# Tuning a nanobody against an Hsp90 activator-like protein

The surface this nanobody covers combines strands, their neighbouring loops and a little helix, with aromatic side chains lying among polar and acidic ones. It belongs to the Activator of Hsp90 ATPase homolog 1-like protein of *Chryseobacterium taklimakanense*. All structures and binding effects here are computed, not measured.

Target sequence: MPLLNFETEINATREKVWDTLWQEESFKAWAPTLNCSYYEGNFQQDSKIYFFGEDRNGMYSFVEKNIPEKEMKFQHLGWINDGEESPQDWENSWETYLLEESSNGTQLKIEVNALDEFADFFSSNYPNMIQKVKELAES

Starting nanobody: QWQLVESGGGLVQAGGSLRLSCTASGFTIRNYIMGWYRQTAGNEREWVAFITPNGRPKYADSVKGRFTISRDNAKNTVYLQMNSLKPEDTAVYYCAAQDIYTFKKSWGQGTPVTVSS

This is the structural model for those sequences.
């Protein structure tokens, strides 16, 4: 499993960056960079969160950490096919979003412990996603 | 151009069996969740079964123990073995493929199945 890292400095507060990432309206603006259109769930720590493309197809994850304005960590669990969970043996497949204060705003870091078959997806798409999040947070 | 083509539908008496096939062309099913749905006139499509890329099946309660979904990646084909058929299994059966990266679902044209009493 490769460990992948993506980061950018954002000229906005940690609160603004956090809200850009996880509030529903802004999530819908950046998540299509990852083929995701919406989520279901509330990101409560120790709960499931469901990420959908169009219709009720997508993937779901366990929220391992939710430390507001600091860290959101997902453990990936499987696919959703027409609303039905399809659990996978994805041991230790995770991603985390880390926010730190910087002199000009917020440093956003995204770390992904990627399944080998998904590594190219992350490398190809996460740079565009993180740039979109930056643009939205700074607007 | 890519497509899914179902075959094997037809008329069968209650208690009989049919084997549906769905062959993909223009893409490989290796990275797809493959499924079967069915539809009766005036109703929405109903999920019947799906099978993950690594071969794990799941079934609707109404068909458990009677239907078996399987996949053959080398033949680019998914199957639905339907046993102990009942008149309520009468429907048009559709093959579906869900891309595991984009989540987009694609559909075949359907194959009709009629189970007479």
């Amino acid at each position: 499993m490769p460990l992948l890292n993506f980061e950018t400095e954002i000229n906005a507060t940690r609160e603004k960056v956090w809200d850009t990432l996880w509030q529903e309206e802004s999530f819908k603006a950046w998540a299509p960079t990852l083929n995701c259109s919406y989520y279901e769930g509330n990101f409560q720590q120790d709960s499931k969160i469901y990420f959908f493309g169009e219709d009720r197809n997508g993937m779901y994850s366990f929220v391992e950490k939710n430390i507001p304005e600091k860290e959101m960590k997902f453990q990936h669990l499987g696919w959703i096919n027409d609303g039905e969970e399809s659990p996978q043996d994805w041991e230790n497949s995770w991603e985390t979003y880390l926010l730190e204060e910087s002199s000009n705003g917020t440093q956003l870091k995204i770390e992904v412990n990627a399944l080998d078959e998904f590594a190219d997806f992350f490398s190809s798409n996460y740079p565009n996603m993180i740039q979109k999040v930056k643009e939205l947070a700074e607007s | 151009q890519w497509q899914l083509v179902e075959s094997g539908g037809g008329l069968v008496q209650a208690g009989g069996s049919l084997r549906l096939s769905c062959t993909a062309s223009g893409f490989t099913i290796r990275n797809y969740i493959m499924g079967w749905y069915r539809q009766t006139a005036g109703n929405e499509r109903e999920w019947v079964a799906f099978i993950t890329p690594n071969g794990r099946p799941k079934y609707a309660d109404s068909v458990k123990g009677r239907f078996t979904i399987s996949r053959d990646n080398a033949k680019n084909t998914v199957y639905l073995q339907m046993n102990s058929l009942k008149p309520e299994d009468t429907a048009v059966y559709y093959c579906a493929a869900q891309d595991i990266y984009t989540f987009k679902k694609s559909w075949g044209q359907g194959t009709p199945v009629t189970v007479s009493s």

Numbering is sequential along each chain and follows no antibody scheme. Every change is in the binder, and each mutant is compared with its parent, the best design so far.

## Arg56→Ile/Lys58→Asn/Tyr101→His

What are these changes likely to do to binding? Likely diminish it greatly.

In the parent's CDR2, Arg56 and Lys58 form salt bridges with target Asp89 and Glu84, while Tyr101 in CDR3 rests against target Phe118. The mutant gives up two positive charges and shrinks the ring. It has no reliable pose, and no single change can be blamed.

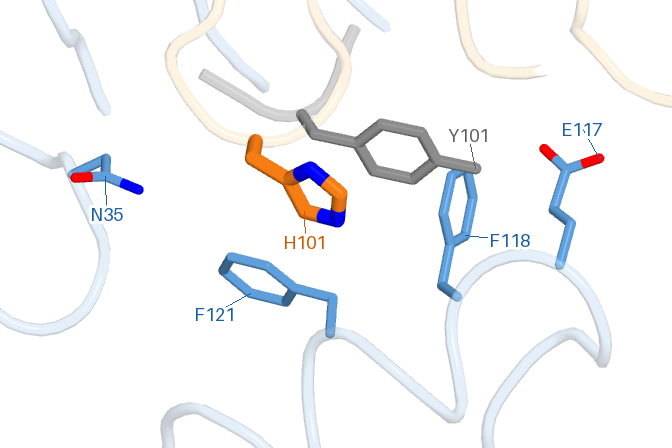
Tyr101→His, with the old side chain gray, the new one orange, and target Asn35, Glu117, Phe118 and Phe121 blue. Throughout, dashed lines are the polar contacts of just the one model drawn; a bond that most other predictions lack is treated as absent in the text.

## Lys58→Arg/Gln98→Ser/Phe103→Val

How does this trio affect the predicted favourability of binding? It goes down.

In CDR3, Gln98 lies against target Asn57 and Asn81, and Phe103 covers target Asn57, Gly58 and Met59. Position 58 keeps its charge, but serine and valine may leave this patch underfilled. The mutant's placement is too uncertain to tell.

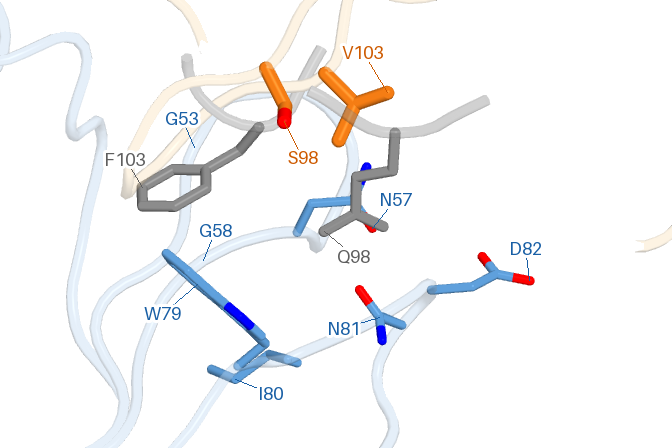
Phe103→Val/Gln98→Ser near target Asn57, Gly58, Trp79 and Asn81.

## Gln98→Tyr

Does Gln98→Tyr affect how the nanobody binds? It seems to: predicted binding weakens.

Besides its packing, Gln98 hydrogen-bonds to the backbone of target Ile80. A rigid ring may fit poorly where that flexible amide sits, though no dependable structure confirms this.

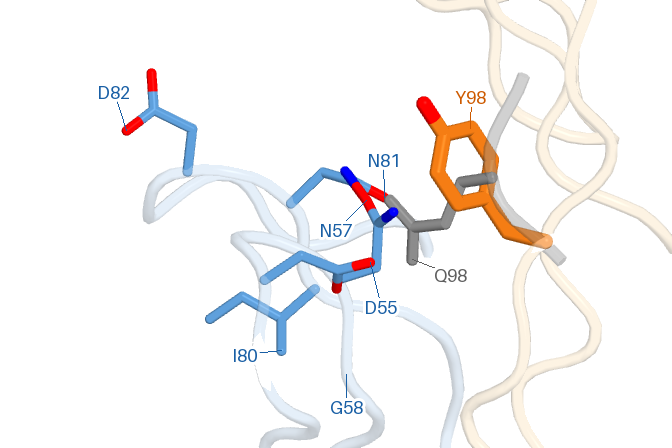
Gln98→Tyr beside target Asn57, Ile80 and Asn81.

## Ile33→Tyr/Thr52→Asn/Phe103→Gln

Is this combination a good or bad idea for binding? Bad; expected affinity drops sharply.

Ile33 in CDR1 leans on target Trp79, and Thr52 in CDR2 grazes target Ser86 and Gln88. Crowding the tryptophan or losing the binder's Phe103 ring could each hurt, but the mutant's contacts are unresolved.

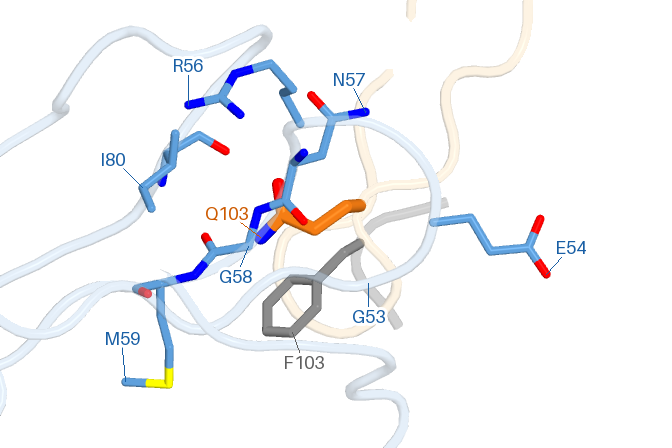
Phe103→Gln, overlaid on the parent's pose, near target Asn57, Gly58 and Met59.

## Lys105→Ser

Would Lys105→Ser be preferred for engaging the target? No, the parent is predicted to bind better.

Lys105 in CDR3 donates hydrogen bonds to target Asn57 and Asn81. Serine is probably too short to reach them, although the mutant cannot be placed with confidence.

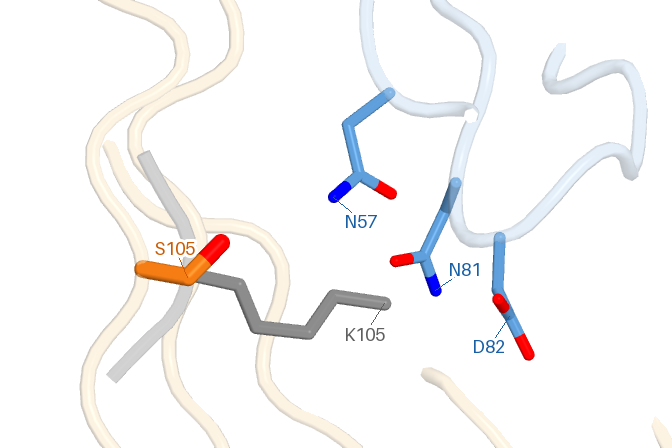
Lys105→Ser, overlaid on the parent's pose, near target Asn57, Asn81 and Asp82.

## Asn54→Arg

Would Asn54→Arg bind less well than the parent? No, it is predicted to bind better.

Asn54 in CDR2 only brushes target Gln88. Arginine reaches target Glu117 and forms a salt bridge, plausibly putting an idle position to work. The binder's Phe103 also gains contact with target Trp79. This mutant becomes the parent.

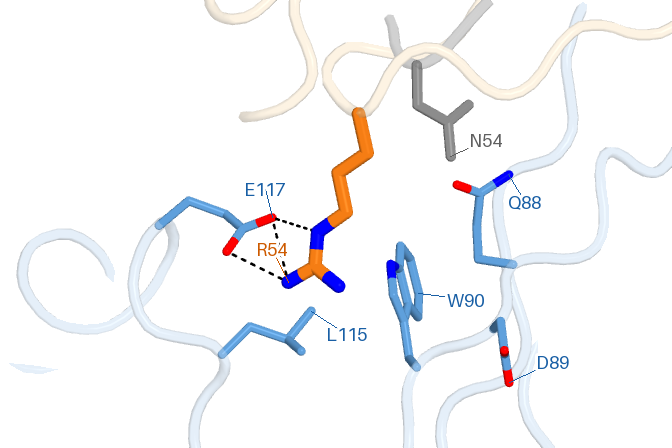
Asn54→Arg with target Gln88, Trp90 and Glu117.

## Phe50→Leu/Thr102→Ile/Phe103→Trp

What is this set likely to do to binding? Likely diminish it.

Phe50 in CDR2 meets target Asn81, Thr102 in CDR3 meets target Asn35, and Phe103 spans target Asn57 to Met59 and Trp79. The replacements are all hydrophobic, so shape may matter more than greasiness here. No trustworthy pose is available to check.

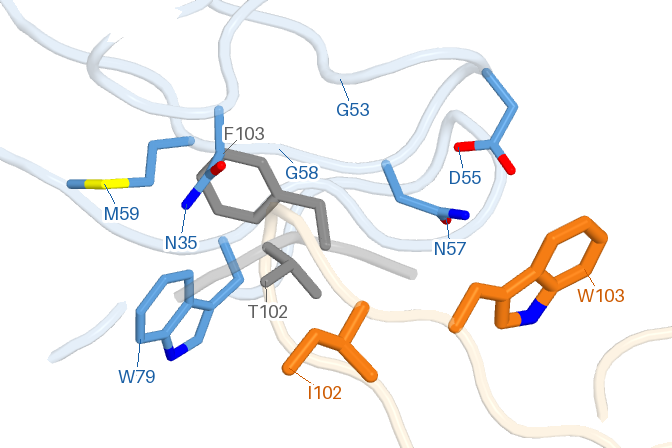
Phe103→Trp/Thr102→Ile, overlaid on the parent's pose, near target Asn35, Asn57 and Trp79.

## Arg56→Pro

How does Arg56→Pro affect the computed favourability of binding? It goes up greatly.

In this parent, Arg56 hydrogen-bonds to the backbone of target Pro87. Proline loses that bond and only skims target Pro87 and Gln88, so the contacts do not explain the gain. Pro56 is carried forward with Arg54.

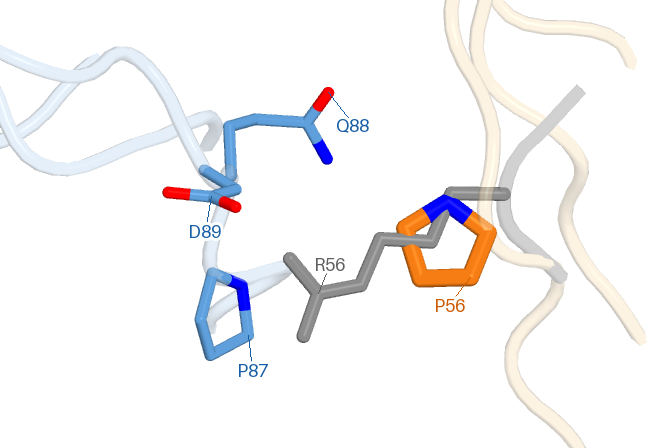
Arg56→Pro beside target Pro87, Gln88 and Asp89.

## Ile33→Phe/Arg54→Tyr/Gln98→Pro

Do these changes affect binding? They seem to: it is predicted to weaken severely.

Ile33 contacts target Trp79 and Asn81, and phenylalanine adds bulk there. Tyrosine cannot keep Arg54's salt bridge to target Glu117, nor can proline's side chain replace Gln98's hydrogen bond to target Asn81. Any of these could contribute; the binding geometry is uncertain.

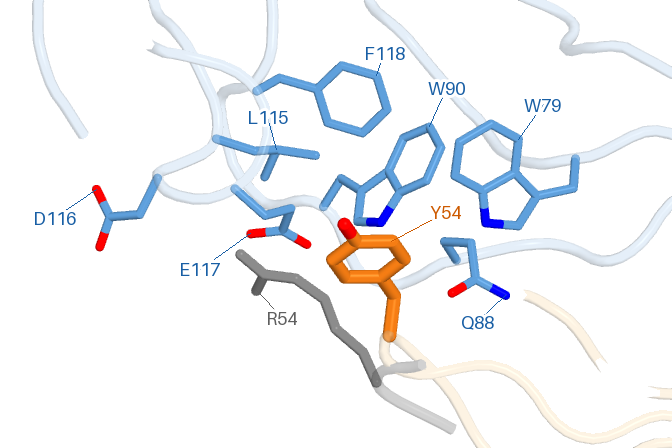
Arg54→Tyr, overlaid on the parent's pose, near target Trp79, Trp90 and Glu117.

## Ile100→Met/Tyr101→Glu/Phe103→Tyr

Good idea or bad idea for binding? Bad; predicted affinity falls steeply.

In CDR3, Ile100 nestles against target Trp79 and Phe118, Tyr101 against target Phe118 and Phe121, and Phe103 against target Trp79. A charge beside these aromatics may be costly, but with three changes and no settled pose, that remains a guess.

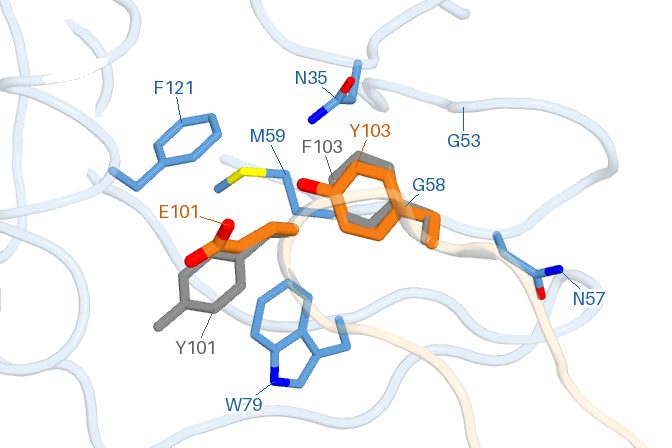
Phe103→Tyr/Tyr101→Glu with target Asn35, Asn57, Trp79 and Phe121.

## Arg54→Lys/Thr102→Glu/Phe103→Val

Would this mutant be preferred over the parent? No, the parent is expected to bind far better.

Lysine keeps the charge that pairs with target Glu117, glutamate brings an acid beside target Asn35, and valine removes the ring covering target Gly58 and Trp79. Both mutants carrying Val103 fare poorly, but neither isolates it or yields a clear pose.

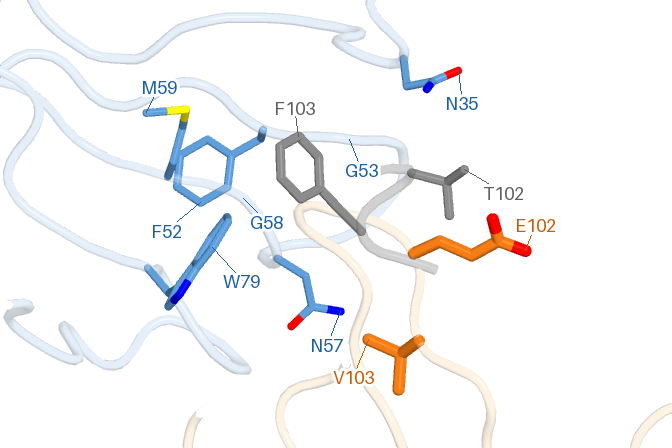
Phe103→Val/Thr102→Glu, overlaid on the parent's pose, near target Asn35, Gly58 and Trp79.

## Thr52→Ser

Would Thr52→Ser bind less well than the parent? Yes, that is the prediction.

Thr52 now hydrogen-bonds to target Gln88 and presses against both it and target Trp79. Serine keeps the bond but loses the packing, probably because it lacks threonine's methyl group. The binder's Phe103 also loses touch with target Gly53.

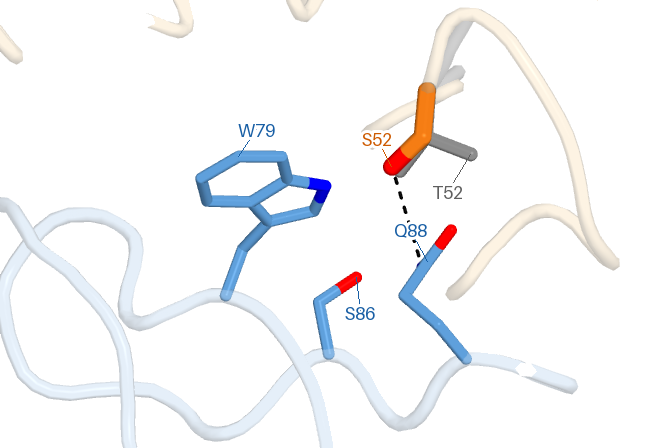
Thr52→Ser with target Trp79, Ser86 and Gln88.

## Gln98→Arg

What is Gln98→Arg likely to do to binding? Likely reduce it.

Arginine retains glutamine's contacts with target Asn57 and Asn81, adding a hydrogen bond to the former and a salt bridge to target Asp82. The binder's Phe50 gains packing too. However, binder Ile33 parts from target Asn81, and binder Thr102 from target Asn35. Accommodating the longer side chain may cost more than its bonds return.

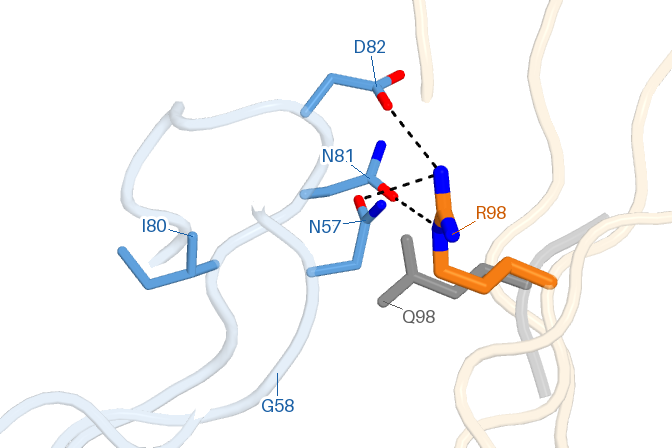
Gln98→Arg with target Asn57, Asn81 and Asp82.

## Phe50→Trp/Gln98→Trp/Tyr101→Thr

How is the modelled favourability of binding affected? It goes far down.

Phe50 and Gln98 both meet target Asn81, where two tryptophans may be too bulky. Threonine also offers target Phe118 and Phe121 much less surface than Tyr101 does. The mutant's arrangement is unclear, and the effects cannot be separated.

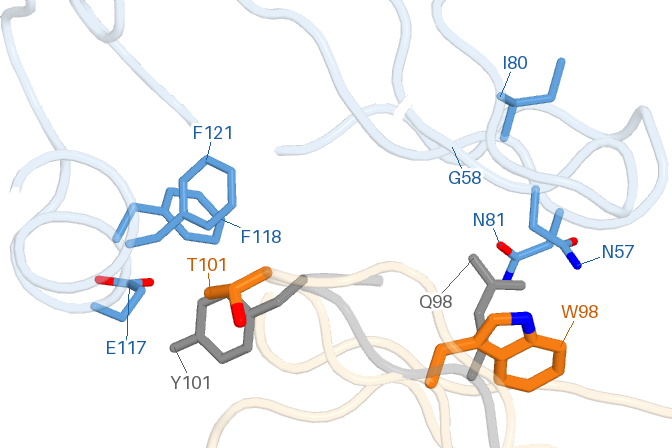
Tyr101→Thr/Gln98→Trp near target Asn57, Asn81, Phe118 and Phe121.

## Tyr101→Asp

Does Tyr101→Asp affect binding? It appears to: predicted binding becomes much weaker.

The backbone hydrogen bond to target Asn35 survives, but the bond to target Glu117's backbone and the packing against target Phe118 and Phe121 vanish. The nanobody shifts, forming some new contacts while its Ile33 leaves target Trp79 and Asn81. A short acid seems poorly suited to this aromatic patch.

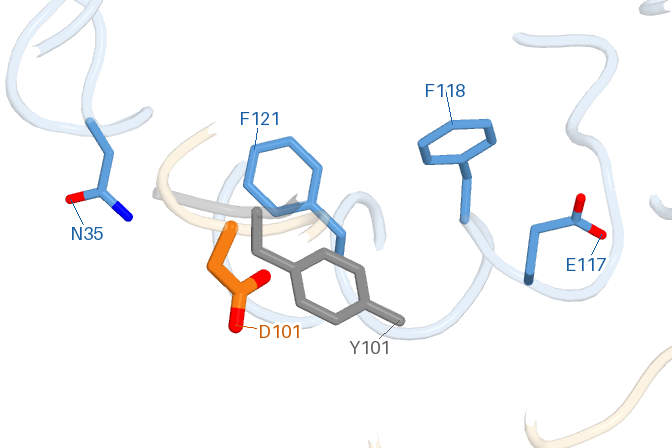
Tyr101→Asp with target Asn35, Glu117, Phe118 and Phe121.

## Gly55→Ser/Gln98→His/Thr102→Gln

Are these a good or bad idea for binding? Bad; computed affinity drops a long way.

Gly55 in CDR2 hardly meets target Gln88, but glycine's flexibility may help the loop turn. The other changes alter side chains facing target Asn57, Asn81 and Asn35. With no convincing pose, the cause stays open.

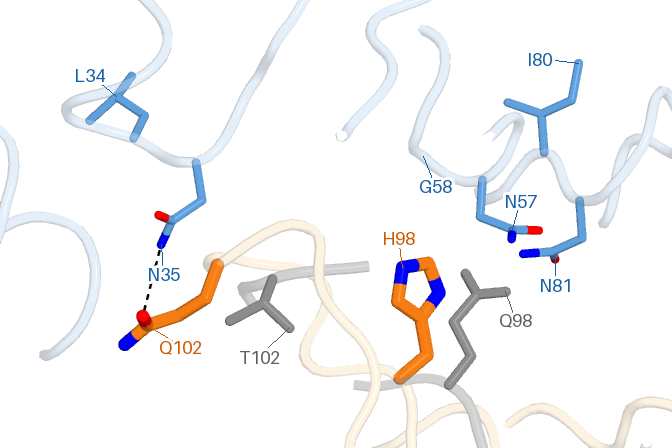
Gln98→His/Thr102→Gln near target Asn35, Asn57 and Asn81.

## Tyr101→Leu

Would Tyr101→Leu be preferred for engaging the target? No, the parent is predicted to bind much better.

Leucine still touches target Phe118 and Phe121 and keeps the backbone bond to target Asn35, but loses the bond to target Glu117's backbone. Hydrophobic contact alone thus seems insufficient: tyrosine's ring, its hydroxyl or both probably matter.

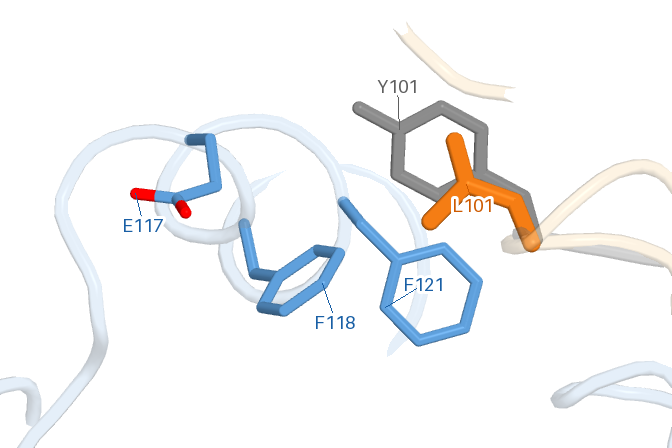
Tyr101→Leu with target Glu117, Phe118 and Phe121.

## Asn31→Leu/Thr52→Ser/Pro56→Ile

Would this mutant bind less well than the parent? No, it is expected to bind better.

Ile56 settles against target Gln88 and Asp89, where proline made little contact, and the binder's Arg54 gains packing on target Trp90. Position 31 in CDR1 only grazes target Glu117, before and after. Ser52 keeps the hydrogen bond to target Gln88 but loses packing. Since Thr52→Ser alone is unfavourable, its companions probably compensate, though neither is tested separately. All three changes are kept.

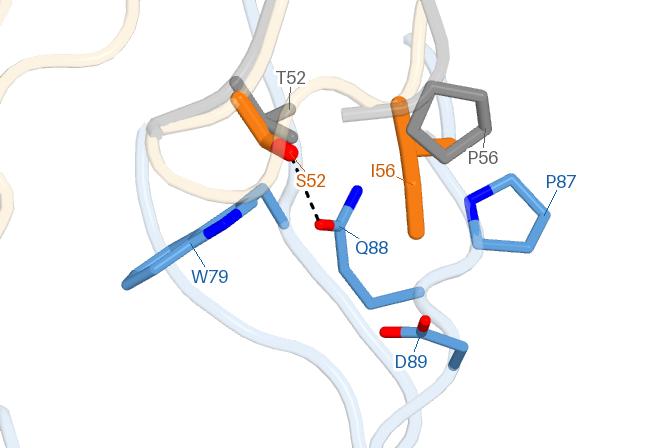
Thr52→Ser/Pro56→Ile with target Trp79, Pro87, Gln88 and Asp89.

## Asn31→Leu/Thr52→Ser/Asn54→Arg/Arg56→Ile

The best design overall carries these four changes. It is predicted to bind far better than the start, and its interface is modelled with confidence.

Final sequence: QWQLVESGGGLVQAGGSLRLSCTASGFTIRLYIMGWYRQTAGNEREWVAFISPRGIPKYADSVKGRFTISRDNAKNTVYLQMNSLKPEDTAVYYCAAQDIYTFKKSWGQGTPVTVSS

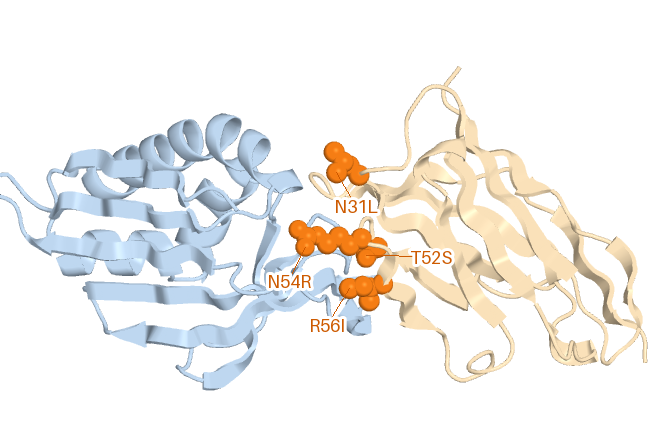
The final complex, with the target pale blue, the binder pale orange, and side chains that differ from the start as orange spheres.

## What this target wants from a binder

The predictions favour hydrophobic cover for target Trp79, Phe118 and Phe121, supplied by binder Ile33, Ile100, Tyr101 and Phe103. The evidence is clearest for Tyr101, which combines aromatic packing with a hydrogen bond to the target's backbone.

Around that core, they favour binder Arg54 facing target Glu117, and binder Gln98 and Lys105 near target Asn57, Asn81 and Asp82. At binder position 56, proline outranks arginine, and isoleucine features in the best combination. At 52, threonine beats serine when compared alone.

They argue against aspartate or leucine at binder position 101, tyrosine or arginine at 98, and serine at 105. Every replacement of binder Phe103 also fares worse, though always alongside other changes.